# A minibinder against a Thermocladium thioredoxin-like protein

The binder covers a loop-rich surface of the thioredoxin-like fold domain-containing protein from Thermocladium, where hydrophobic side chains mix with exposed backbone and charged groups. It is 67 residues long and meets this surface mainly through its first strand and second helix.

Target sequence: MSDRWVVTNIRDFMEKATRCGMVFKAVGNPKGSIIIFYDMYCPGCALMETDLGDYFKELRNKGIDIIYVDFPVHKVDMLHAKARVIYKRNPDDFLKLIDSVYGDMINKGNLVKDFDVNDAEAKLELENVKNCKLAAQSIGVKGTPTVVIAKYGRETATAVFGYLGPQEIMDLVTRELF

Starting binder sequence: RLFFRQRFDDDGRLRFDFSLGDEDDLRELARAARRARRAADDGDDDDAAYFAFLRVFHRVVRRERRR

This is the structural model for those sequences.
């Protein structure tokens, strides 16, 4: 069973998450967001993205912003920093990147070792990775995967820690946002 | 039932929580997780123990999903 809790002060957190995170905007007027706390080496994150990646992309067409927030648990801070550079150059390349990284983990049992990004450029992103992790910890995030489902206009949101399969996430999304 | 998460414990150390439907697969994965956890706790920068865990994870997930 995954752990669930209520995030209070969601407005303050959303400001931090939008600033530090990698935002994939909804089509049209957004009504809420799904915030994904991820670690580049996390097997549960890999399961979730392999199962739900296309579902998340579809949700953007239904007024839902998707936000990835760095939460390194493994020693992957530089990989996260390099992924952020890739996002800033072209956000869609970040989505392709995580599909490939997590697909290789699930389908081949392989870990990514590096990305083709200059170390000096990536080092500029390390502070942002740290700030994302600190922001996540301030609302009770303890590990990955964690998902926060926030309907805009509400004072609270639902958080889920751990991946039990796609149905739990889809049911919560329906309940909270539809 | 497949479940997976990773976290920091109270001492800031890597921990895994997971379950599987098959008890033999669960025991195999738990052994690999303990080795990876010990390597991380010992400060090893070698990914070998975690890579071994991931190979076990890959196999047991494949078996679980074939049901």
């Amino acid at each position: 069973m995954s752990d669930r809790w209520v995030v209070t002060n969601i407005r303050d957190f959303m400001e931090k998450a939008t600033r530090c995170g990698m935002v994939f905007k909804a089509v049209g007027n957004p009504k809420g967001s799904i915030i994904i706390f991820y670690d580049m080496y996390c097997p549960g994150c890999a399961l979730m993205e392999t199962d739900l990646g296309d579902y998340f992309k579809e949700l953007r067409n239904k007024g839902i912003d998707i936000i990835y927030v760095d939460f390194p648990v493994h020693k992957v801070d530089m990989l996260h920093a390099k992924a952020r550079v890739i996002y800033k150059r072209n956000p869609d390349d970040f989505l392709k990147l995580i599909d490939s990284v997590y697909g290789d983990m699930i389908n081949k049992g392989n870990l990514v070792k590096d990305f083709d990004v200059n170390d000096a450029e990536a080092k500029l992103e390390l502070e942002n990775v740290k700030n994302c992790k600190l922001a996540a910890q301030s609302i009770g995030v303890k590990g990955t995967p964690t998902v926060v489902i926030a309907k805009y206009g509400r004072e609270t949101a639902t958080a889920v820690f751990g991946y039990l399969g796609p149905q739990e996430i889809m049911d919560l999304v329906t309940r909270e946002l539809f | 039932r497949l479940f997976f998460r990773q976290r920091f414990d109270d001492d800031g150390r890597l921990r895994f929580d997971f379950s599987l439907g098959d008890e033999d697969d669960l025991r195999e994965l738990a052994r690999a997780a303990r080795r990876a956890r010990r390597a991380a706790d010992d400060g090893d920068d070698d990914d070998a123990a975690y890579f071994a865990f991931l190979r076990v994870f890959h196999r047991v997930v494949r078996r679980e999903r074939r049901r």

All structures and substitution effects here are computed predictions rather than measurements.

## 1. F8N

Binder Phe8, in the first strand, rests against target Phe71, Val73 and Lys133, with a backbone hydrogen bond to Lys142. In the prediction, F8N seems favorable to binding, and it is kept. Asn8 hydrogen-bonds to target Lys133 and the Val73 backbone, suggesting that a small polar group suits this spot.

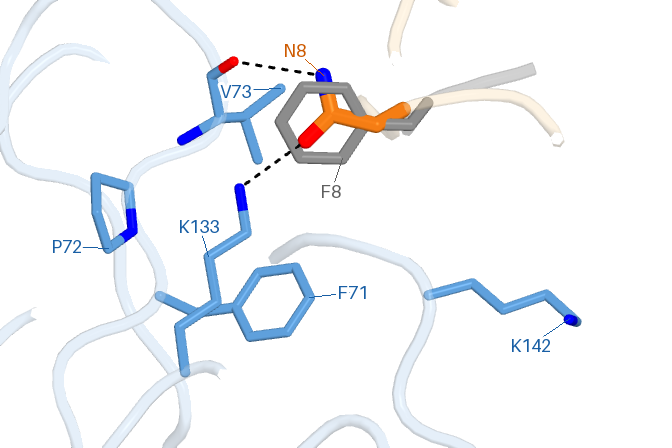
F8N, with the old side chain gray, the new one orange and target residues, including Phe71, Val73 and Lys133, blue. Dashes in these pictures mark polar contacts in a single prediction; the discussion ignores those that don't recur across predictions.

## 2. Q6L, D44E, Y50L

Binder Gln6, in the first strand, hydrogen-bonds to target Asp39 and Thr144. The binder's loop residue Asp44 bonds to target Lys75, and its helical Tyr50 touches target Tyr41 and His74. Together, the substitutions greatly weaken predicted binding. Leu6 keeps only the backbone hydrogen bond, Glu44 disengages, and Leu50 still packs. Poor fit at position 6 may contribute, but no substitution is isolated.

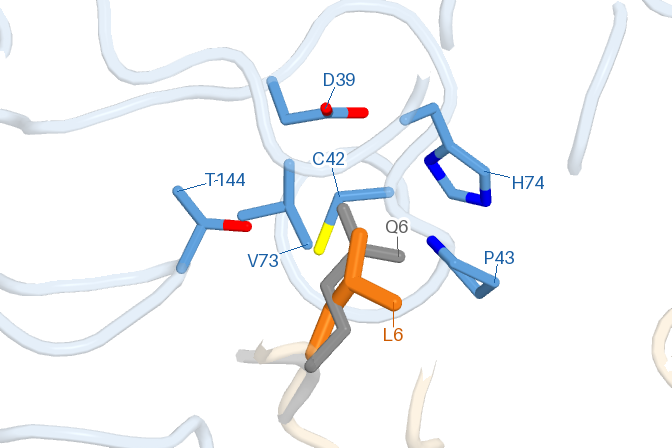
Q6L beside target Asp39, His74 and Thr144.

## 3. F4M, R5W, D45S

On the binder's first strand, Phe4 covers target Pro43 and Gly44, while Arg5 forms a salt bridge with target Asp3. Binder Asp45, in a loop, grazes target Lys75. With all three replaced, the design is expected to bind far worse. Met4 loses that packing, Trp5 spreads over target Lys142 to Pro145 without the salt bridge, and Ser45 makes no lasting contact. Either strand loss could matter.

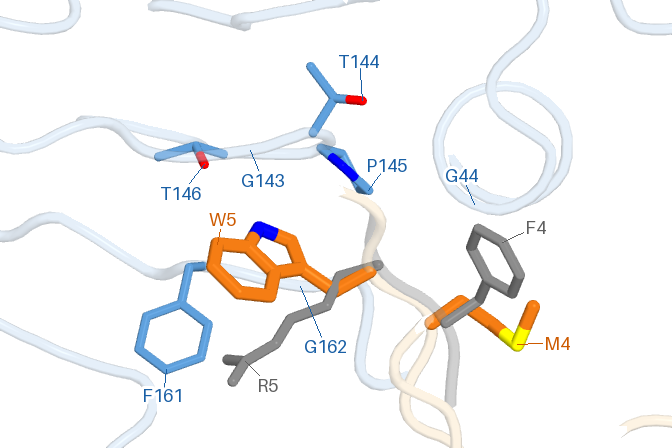
R5W and F4M near target Gly44, Pro145 and Phe161.

## 4. Q6R, R7K, L14P

Binder Gln6 bonds to target Asp39, Arg7 leans on target Phe161, and Leu14, in the second strand, touches target His74. Predicted affinity drops sharply with these substitutions. Arg6 bonds to target His74 instead of Asp39, Lys7 keeps its neighbor, and Pro14 loses its own. Proline may also distort the strand, though the effects cannot be separated.

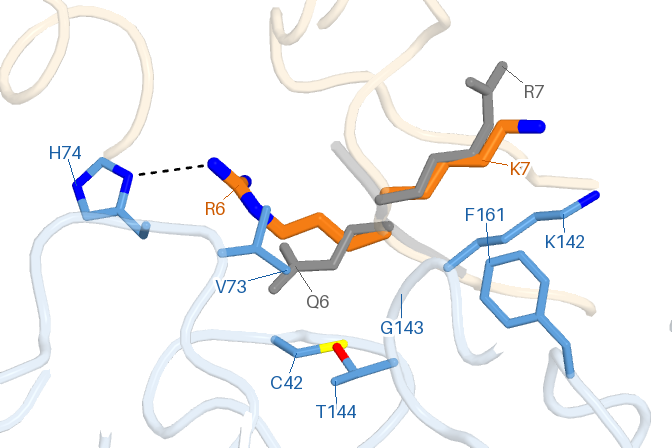
Q6R and R7K near target His74, Thr144 and Phe161.

## 5. R5E

Binder Arg5 pairs with target Asp3, bonds to the Phe161 backbone and lies against Phe161 and Gly162. The computed affinity of R5E comes out far behind the best design so far. Glu5 retains only packing with target Phe161. An acid probably suits this position poorly because it faces another negative charge.

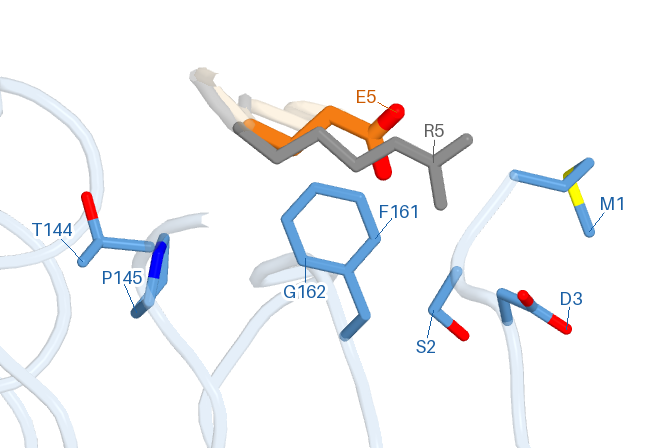
R5E beside target Asp3, Phe161 and Gly162.

## 6. Q6N

Binder Gln6 lies along target Cys42 and Val73 and reaches Asp39. Under Q6N, the modelled interface becomes weaker. Asn6 still bonds to target Thr144 but loses Asp39. It carries the same amide on a chain one carbon shorter, which points to insufficient reach.

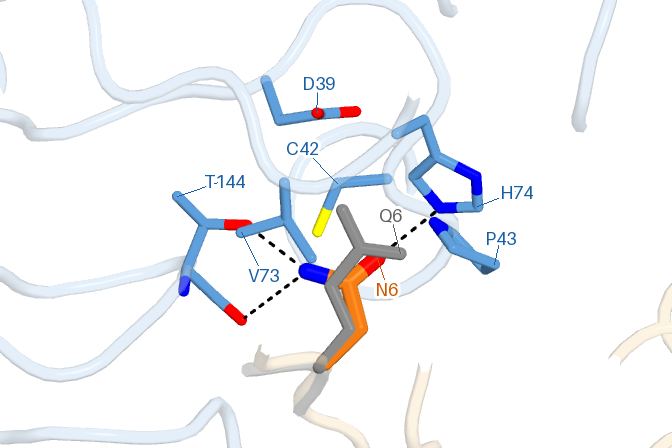
Q6N among target Asp39, Cys42 and Thr144.

## 7. R5W, R7H, F57Q

Binder Arg5 and Arg7 both touch target Phe161, while Phe57, in the second helix, covers target Pro43 and Leu47. As modelled, the combination seems highly unfavorable to binding. Trp5 lacks the salt bridge, His7 leaves target Phe161, and Gln57 loses target Leu47. Lost charge pairing and reduced hydrophobic cover may both contribute.

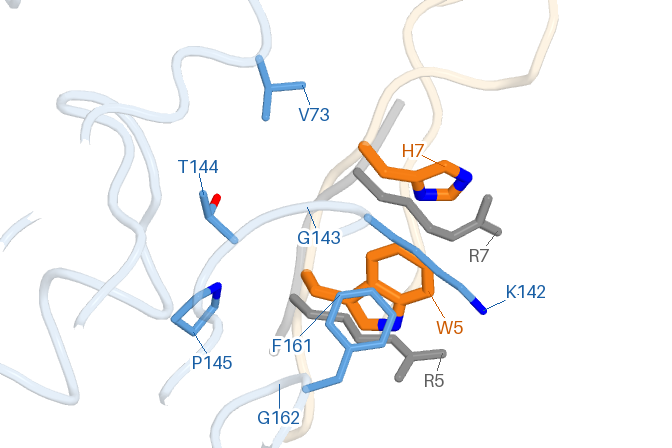
R5W and R7H near target Lys142, Gly143 and Phe161.

## 8. H58F

Binder His58, in the second helix, hydrogen-bonds to the backbone of target Ile106 and Gly109. H58F strengthens predicted binding and is carried forward with F8N. Phe58 settles against target Pro43, Leu47, Met105 and Ile106, while binder Arg62 takes over the bond to Ile106. Burying this hydrophobic patch likely outweighs the histidine's polar contacts.

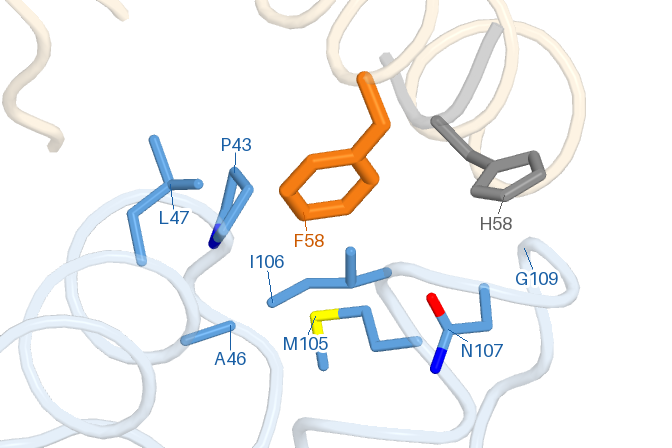
H58F beside target Pro43, Leu47, Met105 and Ile106.

## 9. F4R, R5M, L54F

Binder Phe4 covers target Cys42 to Gly44, Arg5 touches target Phe161 and Gly162, and helical Leu54 meets target Pro43, Met105 and Leu111. With these substitutions in place, the design is predicted to bind far worse. Phe54 keeps the same neighbors, but the binder shifts: its Phe3 takes the former place of Phe4, and Met5 that of Gln6. The strand may slip to avoid burying Arg4.

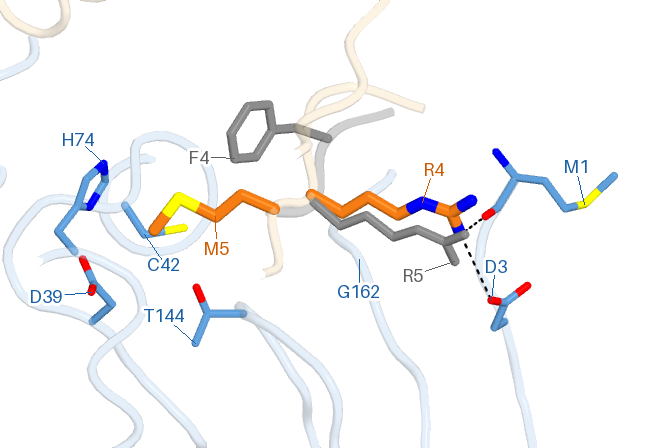
R5M and F4R near target Asp3, Asp39 and Thr144.

## 10. R7Y, D47Y, F51E

Binder Arg7 touches target Phe161. The binder's loop residue Asp47 and helical Phe51 both contact target Leu111, and Asp47 pairs with target Lys113. Predicted affinity goes up, and all three substitutions are kept. Tyr7 stays on target Phe161, while Tyr47 adds target Tyr41, His74 and a bond to the Lys75 backbone. Glu51 takes over the salt bridge and bonds to the target Leu111 backbone. This trial alone cannot assign the credit.

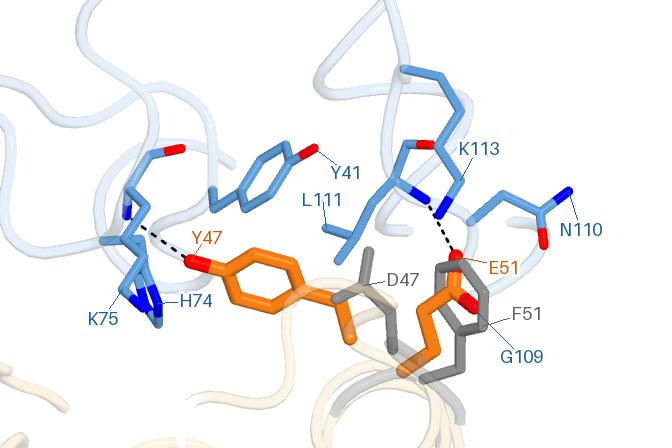
D47Y and F51E near target Tyr41, Leu111 and Lys113.

## 11. Y47F

Binder Tyr47 touches target Tyr41, His74 and Leu111 and bonds to Lys75. The computed affinity of Y47F comes out about even with the best design so far, which stays unchanged. Phe47 loses target His74 and Lys75, so the hydroxyl appears dispensable.

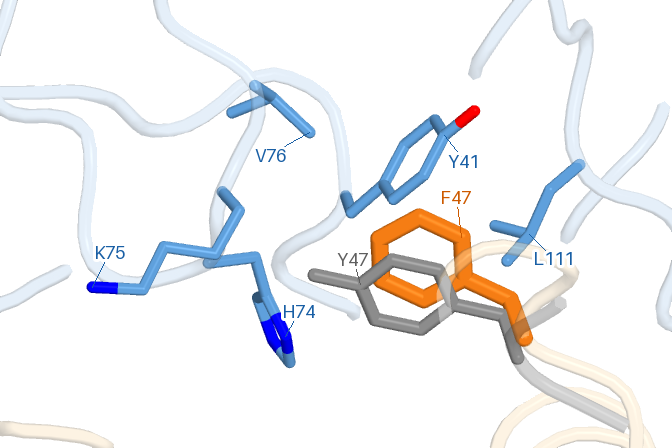
Y47F beside target Tyr41, Lys75 and Leu111.

## 12. L2V

Binder Leu2, just before the first strand, rests on target Leu47 and Tyr163. Under L2V, the predicted interface becomes neither clearly stronger nor weaker, and leucine stays. Val2 only brushes those residues, implying that this peripheral packing adds little.

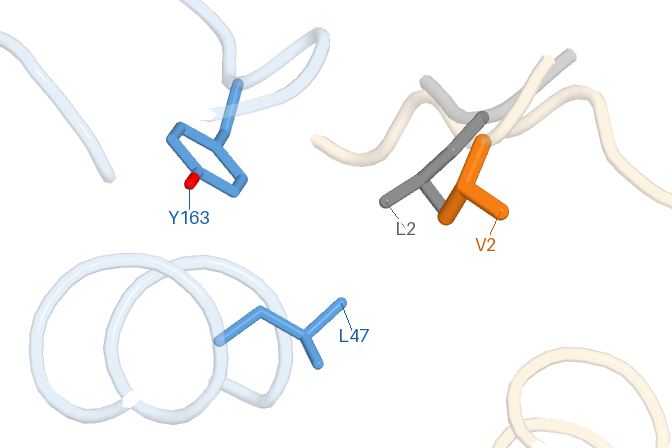
L2V beside target Leu47 and Tyr163.

## 13. Y47A

The ring of binder Tyr47 lies against target Tyr41, His74 and Leu111. Y47A seems inconsequential for predicted binding and is not kept. Ala47 merely skims target Leu111 and Lys113, so even the ring looks unnecessary.

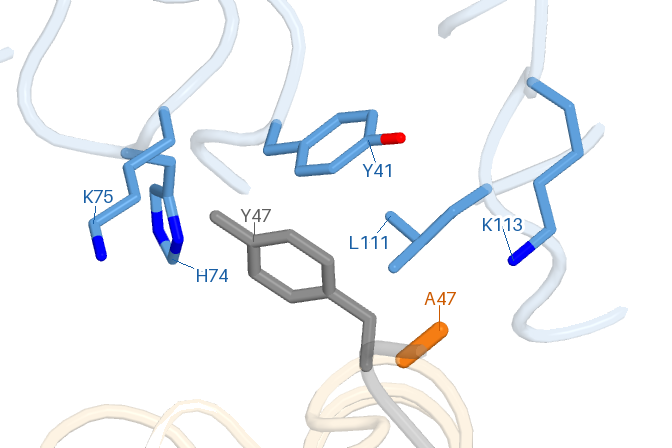
Y47A near target Tyr41, Leu111 and Lys113.

## 14. Y47K

Binder Tyr47 spans target Tyr41, His74, Lys75 and Leu111. Y47K leaves modelled binding about as it is, and tyrosine remains. Lys47 contacts target Tyr41 and Leu111, presumably through its aliphatic stem, with no evident cost from its charge.

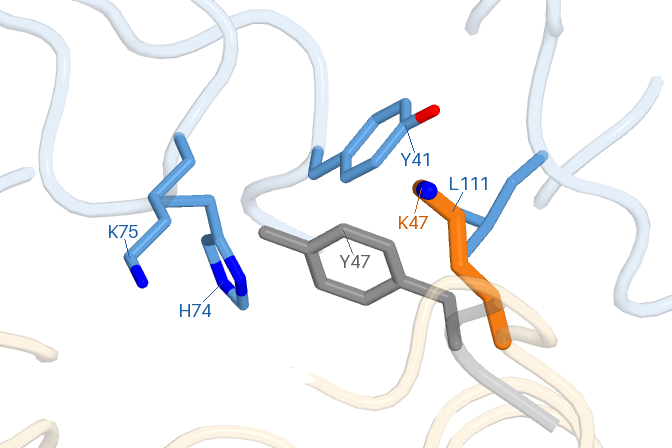
Y47K beside target Tyr41, His74 and Leu111.

## 15. Y50L

Binder Tyr50 sits against target Tyr41, His74 and Leu111, hydrogen-bonding to the first two. With Y50L in place, the design is expected to bind about the same, and the substitution is not adopted. Leu50 keeps the packing without the bonds, so hydrophobic contact may suffice. This makes Y50L a less likely cause of the loss in trial 2, although the surrounding sequence differs.

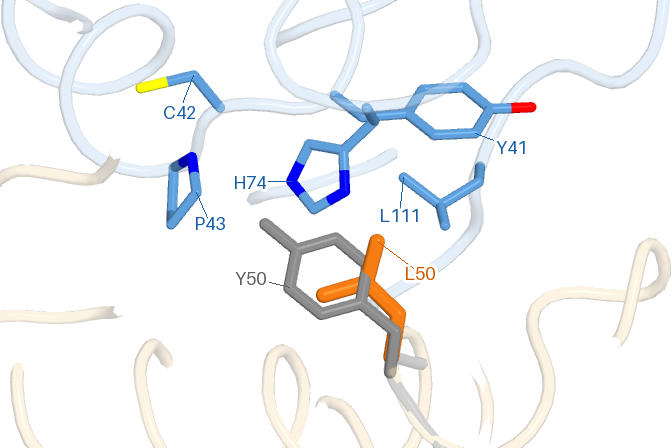
Y50L among target Tyr41, His74 and Leu111.

## 16. Q6M

Binder Gln6 hydrogen-bonds to target Asp39, His74 and Thr144. Predicted affinity is essentially flat with Q6M, and glutamine stays. Met6 fits against target Asp39, Cys42, Val73 and His74 and preserves the backbone bond to Thr144. A flexible chain of similar length may matter more than polarity, since asparagine is shorter, leucine branches earlier, and arginine is longer and charged.

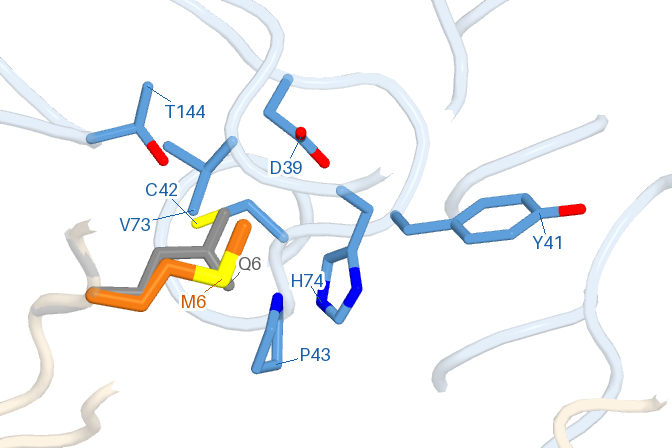
Q6M among target Asp39, Cys42, Val73 and His74.

## 17. Y47D

Binder Tyr47, which touches target Tyr41, His74 and Leu111, reverts to aspartate. The variant's computed affinity comes out roughly level with the best design so far, which is retained. Asp47 touches target Leu111 and pairs with Lys113 again. The gain in trial 10 therefore probably comes from R7Y, F51E or both.

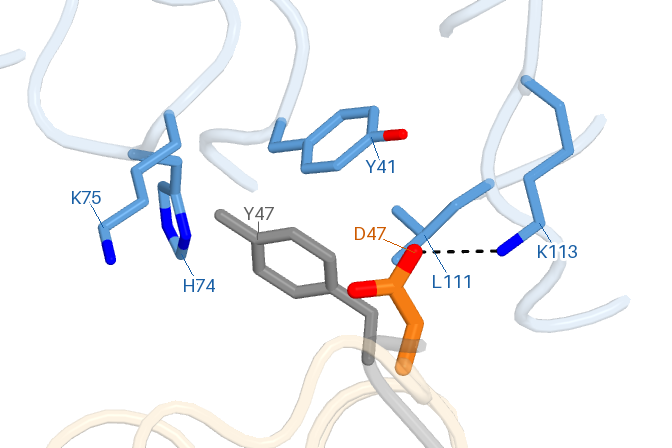
Y47D near target Tyr41, Leu111 and Lys113.

## 18. F3I

Binder Phe3, in the first strand, contacts target Met1, Ser2, Gly162 and Leu164. Under F3I, the modelled interface is about as strong as before, and phenylalanine stays. Ile3 touches target Tyr163 and Leu164 and makes a backbone bond to Tyr163, which may offset the lost contacts.

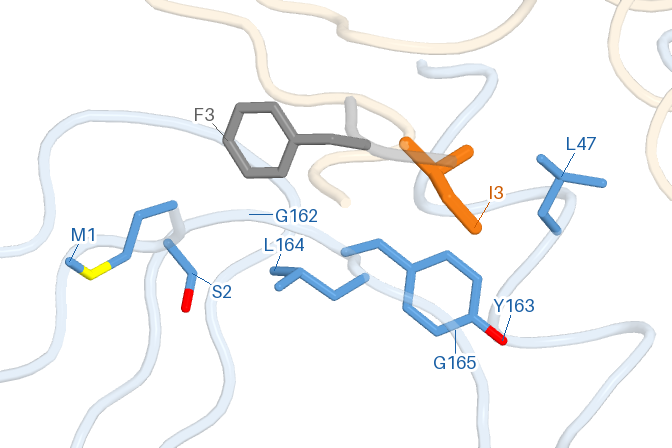
F3I beside target Met1, Tyr163 and Leu164.

## The final design and what the target favors

The best design carries R7Y, F8N, D47Y, F51E and H58F. It is predicted to bind far better than the start, with a confidently modelled interface.

Final binder sequence: RLFFRQYNDDDGRLRFDFSLGDEDDLRELARAARRARRAADDGDDDYAAYEAFLRVFFRVVRRERRR

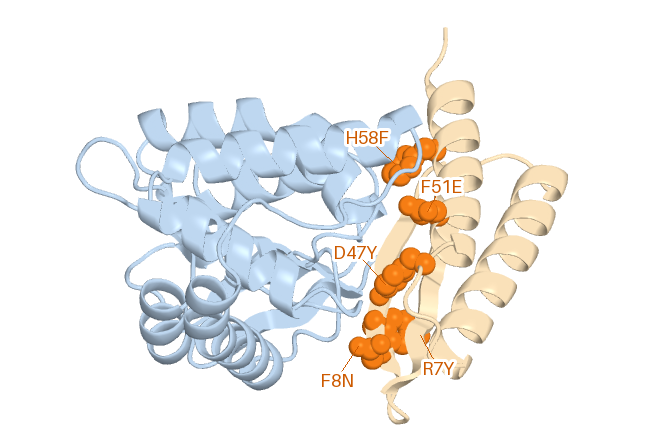
The final complex, with the target pale blue, the binder pale orange and side chains that differ from the start as orange spheres.

The predictions favor a binder strand whose positions 4 and 6 make backbone bonds to target Tyr163 and Thr144. Position 6 suits glutamine or methionine. Phe4 and Arg5 appear worth keeping, although Phe4 is never changed alone and the final model lacks the Arg5 salt bridge. Asparagine is preferred to phenylalanine at position 8, though the final contacts do not explain why.

On the binder's helix, the predictions favor phenylalanine at 58, alongside Leu54 and Phe57, over the hydrophobic patch of target Pro43, Leu47, Met105 and Ile106. Binder Glu51, facing target Lys113, and Tyr7, on target Phe161, are best retained together. Binder position 47 accepts varied side chains, and positions 2, 3 and 50 tolerate the smaller hydrophobic residues tried.

The clearest things to avoid are an acid at binder position 5 and a shortened side chain at 6. Arginine at 4, proline at 14 and glutamine at 57 are also suspect, but only on the evidence of combined substitutions.